# Substitutions in a minibinder against an ACT domain-containing protein

The target was an ACT domain-containing protein from Pseudomonadota.

Target sequence: MPAISNLPTLLAAMAPVLRPGVFVFCEMPELDGPTLAELSPVVVVQEGEAVTVVVSQDVAVAHGLTFGPAMRMISLTVHSALEAVGLTAAFATALAEAGVGANVVAGSRHDHIFVPEHQAEEAMTALKALQARSRG

Starting binder sequence: SFREQVRFFARLAEEYAAATGGHPPPLTFVVPAEEPTGDYRSVIDVLPDGTADAVLAVEKPSGEEGEFSESVPIDEVRAAVDDLLDEQDEFVRS

Folding the sequences together gives this model.
């Protein structure tokens, strides 16, 4: 599907999906290809002095990694362009108004949102409400 | 820096393929431009046939672009990225 860069169209068309599994953010001093294959992270961020990976909690435990709070991943099914203006701000505002902390990762095709596990239902409700408002 | 991140991800993709029998990593790496005067963007996309596309694009606020692209075997992606970065330097120095 072609990328969408028009904000009202993006908000109306988005369909948040709560992905199965519990994810955690881990900071590692380095990352190589064999380790990438073992961990199968959904996110890799090079931060200069360290690398942050987002992996399933089970994988982090199995590999003895130190990790942060348990998170759930919500994927937005709309195909957004990376240069789309205001999409992240709209999601962040809706989640903040619902009292949900969120970490947003833009992909080349879809945005992914990480929220605390205990707030996953509240986050989904807030995002669906945002979508419904944009359709009206 | 931009160049360090592009090289990091190129190395990571090549090493992943070596460790997994040539399977592409399940990631597409995108590195945004660092500076307004150098509106560079890199996408390293590992294709299903075991090649990688490394794209360096120069985007100006007016939407004009210069682009370099190379599809290479996954085990050669590090060298291809280095070549693209060198070609980009020559392009910018005009």
């Amino acid at each position: 599907m072609p990328a969408i860069s028009n904000l009202p169209t993006l908000l109306a068309a988005m369909a948040p999906v709560l992905r199965p599994g519990v994810f955690v953010f881990c900071e590692m001093p380095e990352l190589d290809g064999p380790t990438l294959a073992e961990l199968s992270p959904v996110v890799v961020v090079q931060e200069g002095e360290a690398v942050t990976v987002v992996v399933s909690q089970d994988v982090a435990v199995a590999h003895g990694l130190t990790f942060g709070p348990a998170m759930r991943m919500i994927s937005l099914t709309v195909h957004s362009a990376l240069e789309a203006v205001g999409l992240t701000a709209a999601f962040a505002t809706a989640l903040a108004e619902a009292g949900v902390g969120a970490n947003v990762v833009a992909g080349s095709r879809h945005d992914h949102i990480f929220v605390p596990e205990h707030q996953a239902e509240e986050a989904m409700t807030a995002l669906k409400a945002l979508q419904a408002r944009s359709r009206g | 820096s931009f160049r360090e991140q592009v090289r990091f991800f190129a190395r990571l993709a090549e090493e992943y393929a070596a460790a997994t029998g040539g399977h592409p990593p399940p990631l597409t790496f995108v590195v945004p431009a660092e500076e307004p005067t150098g509106d560079y963007r890199s996408v390293i996309d590992v294709l299903p046939d075991g090649t990688a596309d490394a794209v360096l694009a120069v985007e100006k606020p007016s939407g004009e672009e210069g682009e370099f692209s190379e599809s290479v075997p996954i085990d050669e992606v590090r060298a291809a990225v280095d070549d693209l970065l060198d070609e980009q330097d020559e392009f910018v120095r005009s």

All structures and effects on binding described here were computed, not measured, and may be mistaken.

## Step 1. Leu12

With asparagine in place of Leu12, in the binder's first helix, the design ranked lower than its parent, the starting sequence. Leucine had rested against the target's Leu31, Asp32 and Leu36, whereas the variant could not be placed reliably. A polar amide was probably a poor partner for the target's leucines.

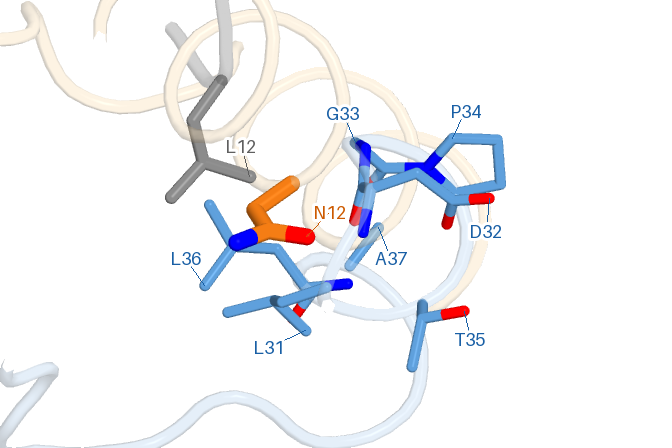
Asparagine (orange) in place of Leu12 (gray), overlaid on the parent's pose, with target residues Leu31 to Ala37 in blue. Throughout, dashed lines are the polar contacts of just the one model drawn; some don't hold up in repeat predictions, and the text doesn't count them.

## Step 2. Gln5 and Tyr16

Serine in place of Gln5 and lysine in place of Tyr16 gave what was expected to be a weaker binder. From the first helix, Gln5 had touched the target's Gln46, and Tyr16 had covered its Leu36 and Ala37. The binding mode became uncertain, perhaps through loss of the aromatic cover, although neither substitution was tested alone.

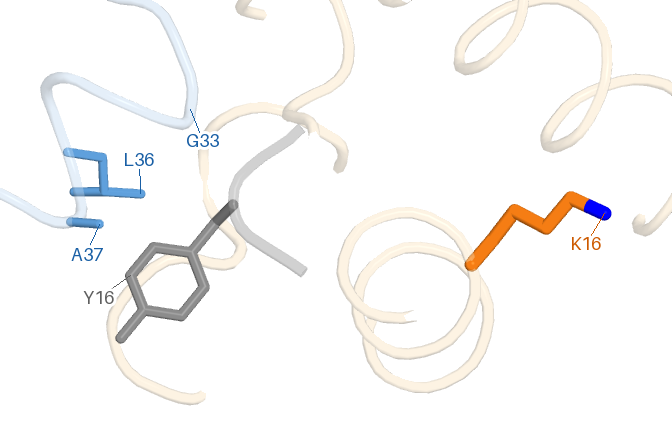
Lysine in place of Tyr16, overlaid on the parent's pose, with target Gly33, Leu36 and Ala37.

## Step 3. Ala19

Valine in place of Ala19 was inferior by the score. Late in the first helix, the alanine had lain against the target's Pro34, and no dependable complex emerged with valine. Its branched side chain is less suited to a helix, which may have contributed.

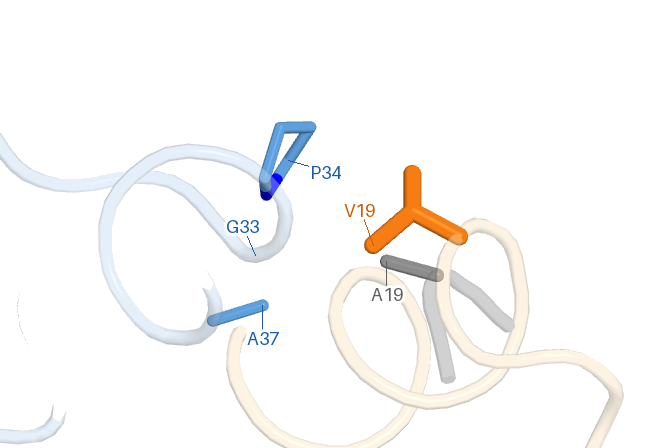
Valine in place of Ala19, beside target Gly33, Pro34 and Ala37.

## Step 4. Leu12

Glutamate in place of Leu12 ranked lower than the parent. The helix's fit against target Leu31, Asp32 and Leu36 gave way to an uncertain placement. As with asparagine, lost hydrophobic contact was a likely cause, here possibly compounded by repulsion from the target's Asp32.

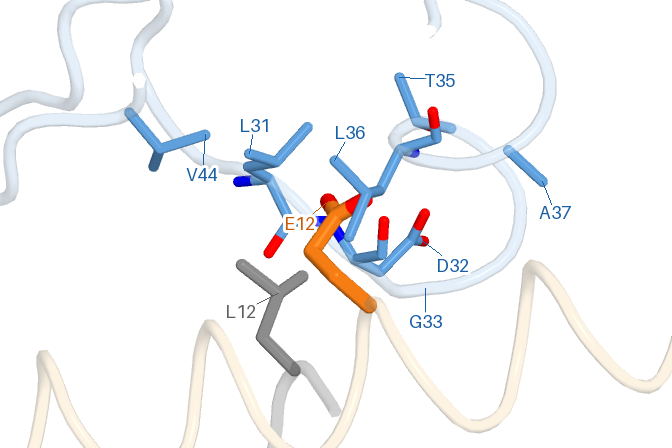
Glutamate in place of Leu12, overlaid on the parent's pose, near target Leu31, Asp32, Leu36 and Val44.

## Step 5. Arg11

A variant with tyrosine in place of Arg11 was expected to be a weaker binder. Arginine had reached from the first helix to form a hydrogen bond with the backbone of target Leu31. The variant had no convincing orientation, perhaps because a rigid ring could not reproduce that reach.

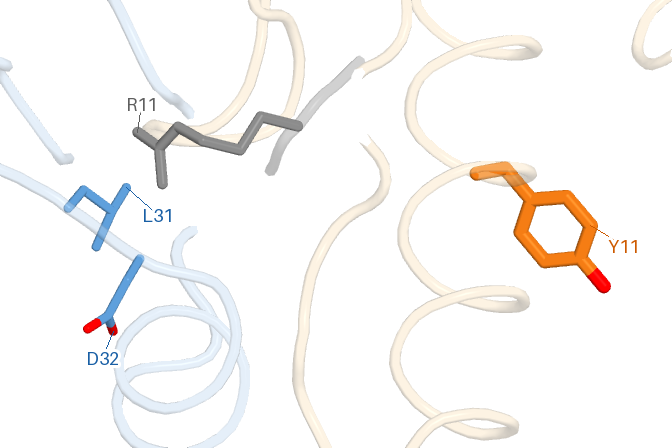
Tyrosine in place of Arg11, overlaid on the parent's pose, with target Leu31 and Asp32.

## Step 6. Arg11

Leucine in place of Arg11 was also inferior by the score, so the starting design remained the parent. Leucine suits a helix, but its side chain cannot donate a hydrogen bond to target Leu31, and the complex was again poorly defined. Both results suggested that arginine's bond helped hold the starting arrangement.

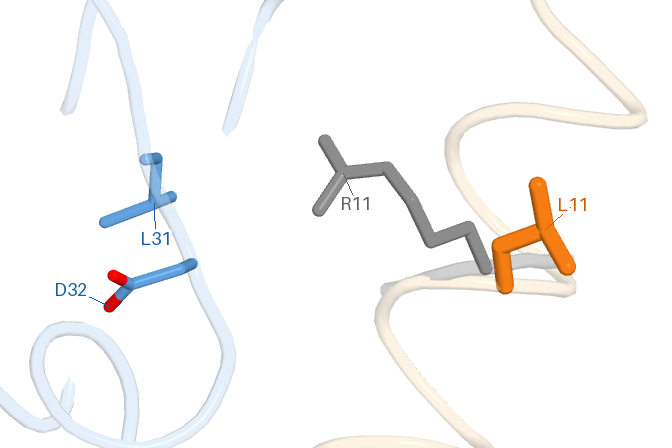
Leucine in place of Arg11, near target Leu31 and Asp32.

## Step 7. Leu27

With methionine in place of Leu27, in the binder's first strand, the design ranked far higher and became the parent. Leucine had contacted the target's Leu36, and methionine reached its Val42 as well. The binder shifted: its Pro24 met target Leu36, and its Thr28 formed backbone hydrogen bonds with target Val42 and Val44. Meanwhile, the binder's Phe8 left target Val51, and its Phe9 left target Val44.

The longer, unbranched side chain may have let the strand settle alongside the target's strand. Such pairing satisfies backbone polar groups and fixes the register of the chains, which could have outweighed the lost aromatic contacts.

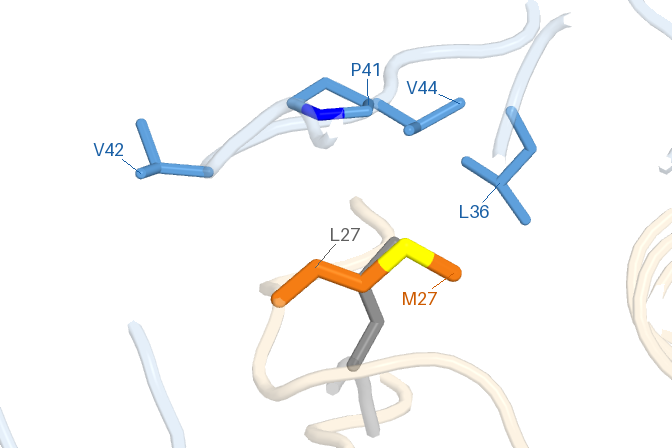
Methionine in place of Leu27, with target Leu36, Pro41, Val42 and Val44.

## Step 8. Phe8 and Pro32

Arginine in place of Phe8, together with isoleucine in place of Pro32, was expected to make a stronger binder, and both were carried forward. In the helix, phenylalanine's packing against target Gln46 became a hydrogen bond from arginine. In the first strand, proline had touched target Val45, whereas isoleucine lay against target Glu47 and bonded backbone to backbone with Gln46. Unlike proline, isoleucine has an amide hydrogen, which plausibly helped extend the pairing.

The binder's Gln5 also gained a hydrogen bond to the backbone of target Gly48, and its Phe9 met target Val44 and Val45. Binder Ala19, Pro24 and Met27 drew away from target Pro34, Leu36 and Val42, respectively. The gain could not be assigned to either substitution alone.

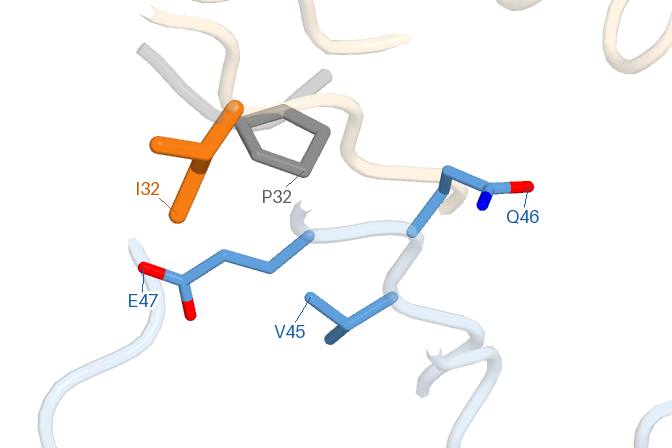
Isoleucine in place of Pro32, alongside target Val45, Gln46 and Glu47.

## Step 9. Asp53 and Val55

The design ranked lower with tryptophan in place of Asp53 and asparagine in place of Val55, both in the third strand. Aspartate had made a hydrogen bond to target Ser108 and a salt bridge to Arg109; tryptophan merely leaned on them. Asparagine lost valine's marginal contact with that serine. Binder Asp45 also lost its hydrogen bonds to target Ser108, and binder Glu67 left target Leu82. Disruption of the polar network was a likely cause, though the substitutions were not separated.

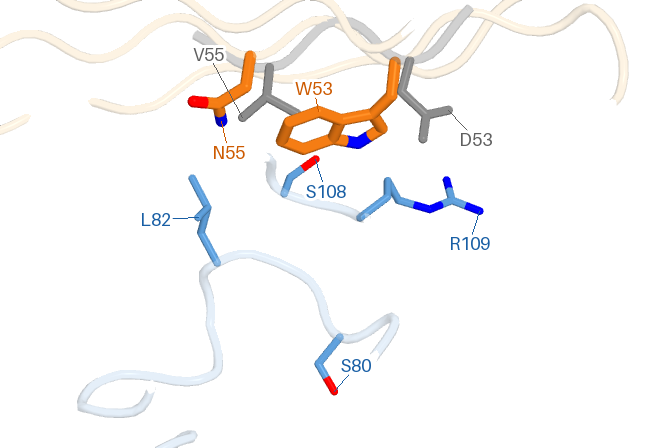
Tryptophan in place of Asp53 and asparagine in place of Val55, with target Ser80, Leu82, Ser108 and Arg109.

## Step 10. Glu67

Leucine in place of Glu67, in the fourth strand, was far inferior by the score. Glutamate had lain against target Leu82, and the variant found no reliable position. Leucine might have seemed a natural partner for another leucine, so this contact did not explain the result.

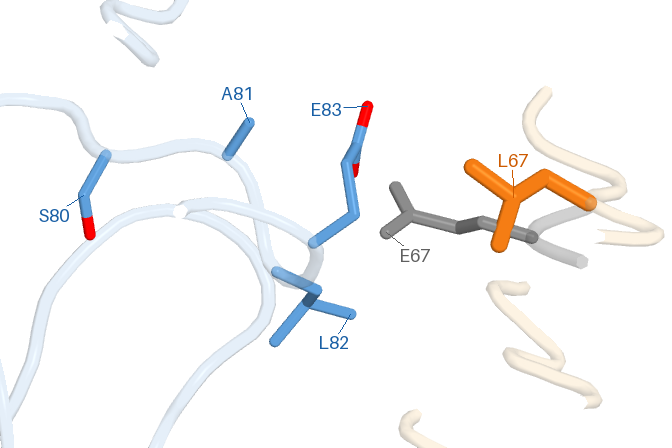
Leucine in place of Glu67, near target Ser80, Ala81, Leu82 and Glu83.

## Step 11. Gln5 and Val30

Arginine in place of Gln5 and glutamine in place of Val30 left the ranking about the same, and the parent was kept. Arginine preserved the helix's contacts with target Gln46 and Gly48 and added a salt bridge to Glu49. Glutamine retained the strand's backbone bonds to target Val44 and Gln46 but lost the packing against Val45. These changes may have offset each other, or each may have mattered little.

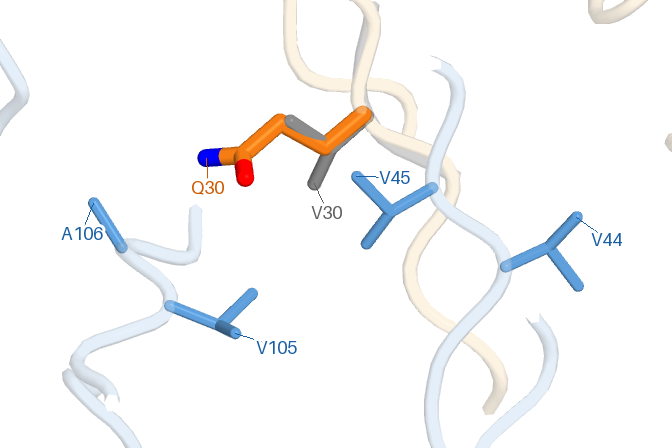
Glutamine in place of Val30, with target Val44, Val45, Val105 and Ala106.

## Step 12. Ala19

Arginine in place of Ala19 was expected to bind about as well as the parent and was not adopted. Alanine now only grazed the target's Gly33, Pro34 and Ala37, while arginine lay against the latter two. Binder Arg8 gained a hydrogen bond to the backbone of target Leu31, but binder Leu12 left that residue, and binder Glu15 lost its bond to target Gly33. The helix apparently exchanged contacts of similar worth.

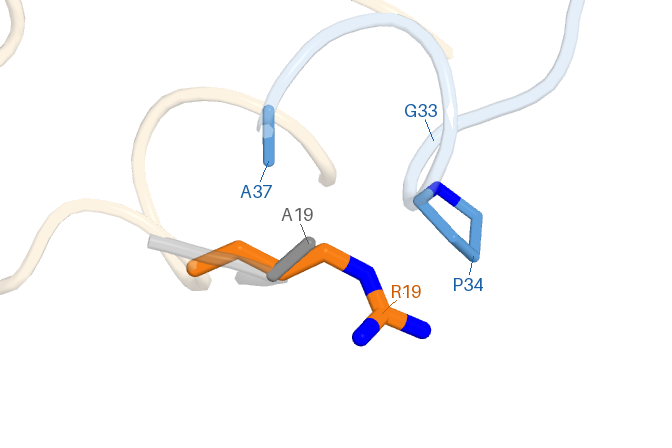
Arginine in place of Ala19, beside target Gly33, Pro34 and Ala37.

## Step 13. Leu12 and Ile32

Combining tryptophan in place of Leu12 with arginine in place of Ile32 produced a design that ranked far lower. Leucine had fitted against target Leu31, Asp32 and Leu36, and isoleucine had adjoined target Gln46 and Glu47. No trustworthy arrangement remained. Excess bulk in the helix, loss of a strand-favoring residue, or both could have been responsible.

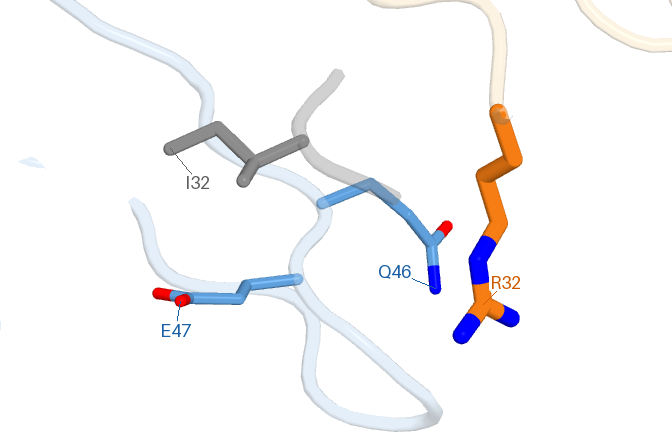
Arginine in place of Ile32, overlaid on the parent's pose, with target Gln46 and Glu47.

## Step 14. Ile32

Asparagine in place of Ile32 was expected to give a far weaker binder. Its backbone could in principle have kept the bond to target Gln46, yet the variant could not be positioned with confidence. An amide hydrogen therefore seemed insufficient; isoleucine's preference for strands, or its packing against target Glu47, probably counted too.

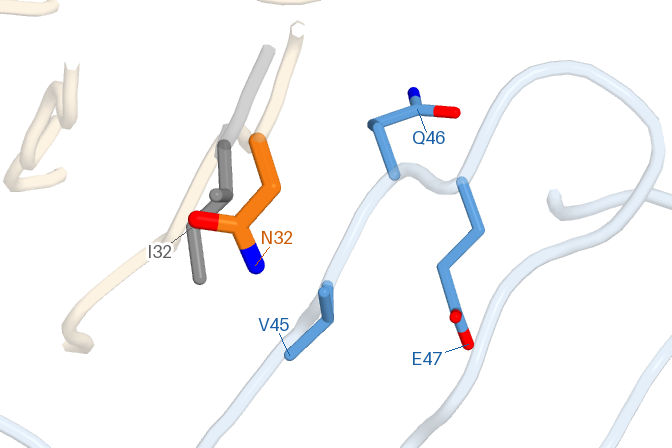
Asparagine in place of Ile32, alongside target Val45, Gln46 and Glu47.

## Step 15. Val30

With alanine in place of Val30, the design was comparable by the score, and the parent stood. The first strand lost a contact with target Val45 but kept its backbone bonds to Val44 and Gln46, while binder Thr28 gained a contact with target His112. Like the glutamine variant, this suggested that the backbone mattered more here than the side chain.

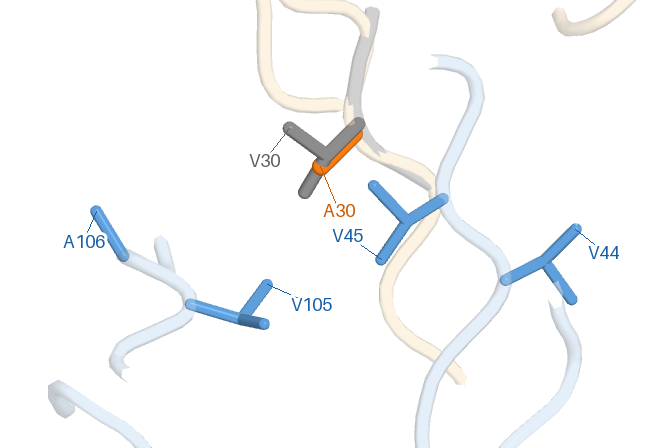
Alanine in place of Val30, with target Val44, Val45, Val105 and Ala106.

## Step 16. Met27 and Phe29

Isoleucine in place of Met27 and tyrosine in place of Phe29 made the design far inferior by the score. Both first-strand residues had pressed against target Leu36 and Val44, with methionine also reaching Ser40 and Pro41. The variant's placement was unresolved. Branching at position 27 or a hydroxyl at position 29 may have disturbed this largely nonpolar cluster.

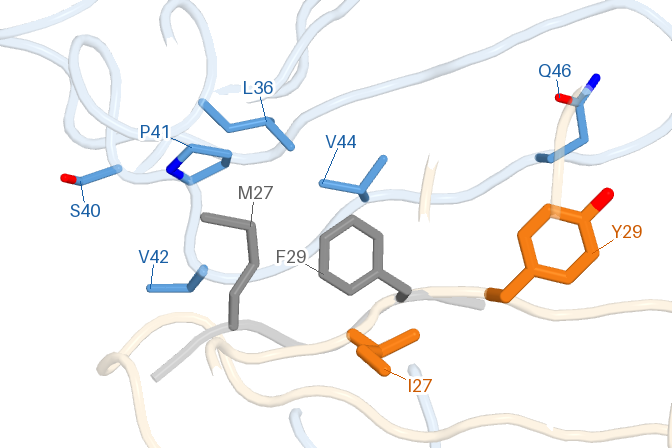
Isoleucine in place of Met27 and tyrosine in place of Phe29, overlaid on the parent's pose, near target Leu36, Ser40, Pro41 and Val44.

## Step 17. Glu65

Aspartate in place of Glu65, in the fourth strand, ranked far lower. Glutamate had only brushed target Leu82, and the shorter aspartate made no lasting contact with the target. So small a difference at the interface did not account for so large a fall.

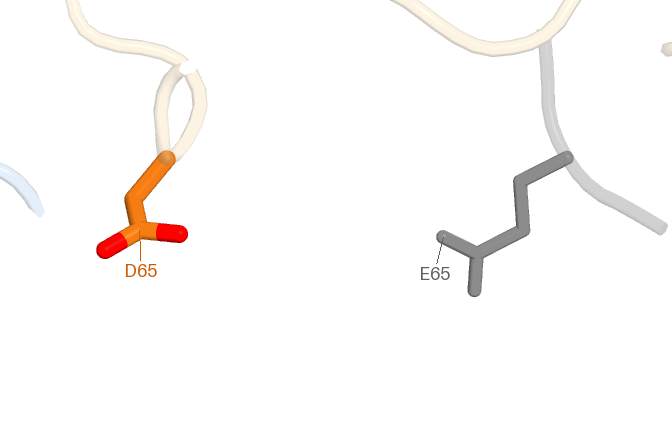
Aspartate in place of Glu65, with the parent overlaid on the new pose and no target residue near enough to draw.

## Step 18. Glu65

Arginine in place of Glu65 ranked about level with the parent and was not retained. It skimmed the target's Leu82, as glutamate had, and also its Val85, while binder Glu67 lost contact with Leu82. Tolerance of the opposite charge suggested that side-chain length or strand preference mattered more here than acidity.

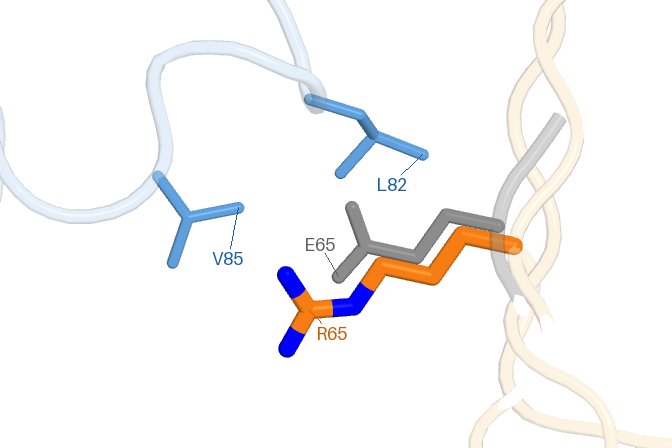
Arginine in place of Glu65, near target Leu82 and Val85.

## The resulting design and the target's preferences

The best design came from step 8 and ranked far higher than the start. It carried arginine in place of Phe8, methionine in place of Leu27 and isoleucine in place of Pro32.

Final binder sequence: SFREQVRRFARLAEEYAAATGGHPPPMTFVVIAEEPTGDYRSVIDVLPDGTADAVLAVEKPSGEEGEFSESVPIDEVRAAVDDLLDEQDEFVRS

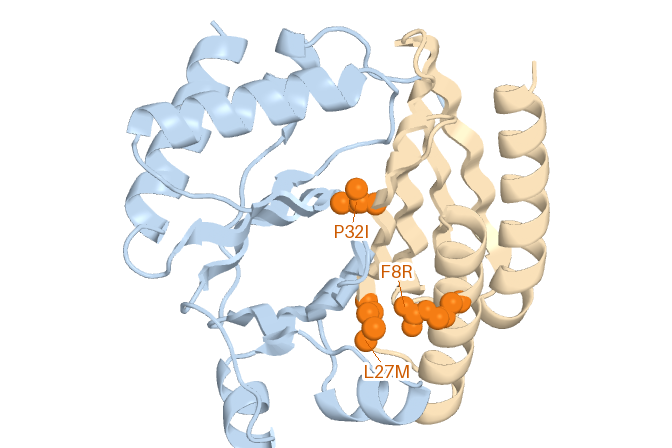
The final complex, with the target pale blue, the binder pale orange and the substituted side chains as orange spheres.

The predictions favored a binder whose first strand paired, through the backbones of residues 28, 30 and 32, with the target's Val42, Val44 and Gln46. Flexible methionine at 27 and isoleucine at 32 suited this arrangement, alongside nonpolar Phe29, while position 30 tolerated smaller or polar side chains.

In the helix, the favored design covered the surface around target Leu36 with Leu12 and Tyr16, set Phe9 against the target's strand, and offered hydrogen bonds from Gln5, Arg8 and Glu15. Arg11 and a small residue at 19 were preferred in the starting arrangement, although position 19 later accepted arginine. Elsewhere, the binder's acidic Asp45 and Asp53 complemented the target's Ser108 and Arg109 loop.

The predictions disfavored polar residues at binder position 12, asparagine at 32, aspartate at 65 and leucine at 67, as well as the paired substitutions tried at 27 and 29 and at 53 and 55. Variants that added a salt bridge at position 5 or more packing at 19 brought no clear predicted gain.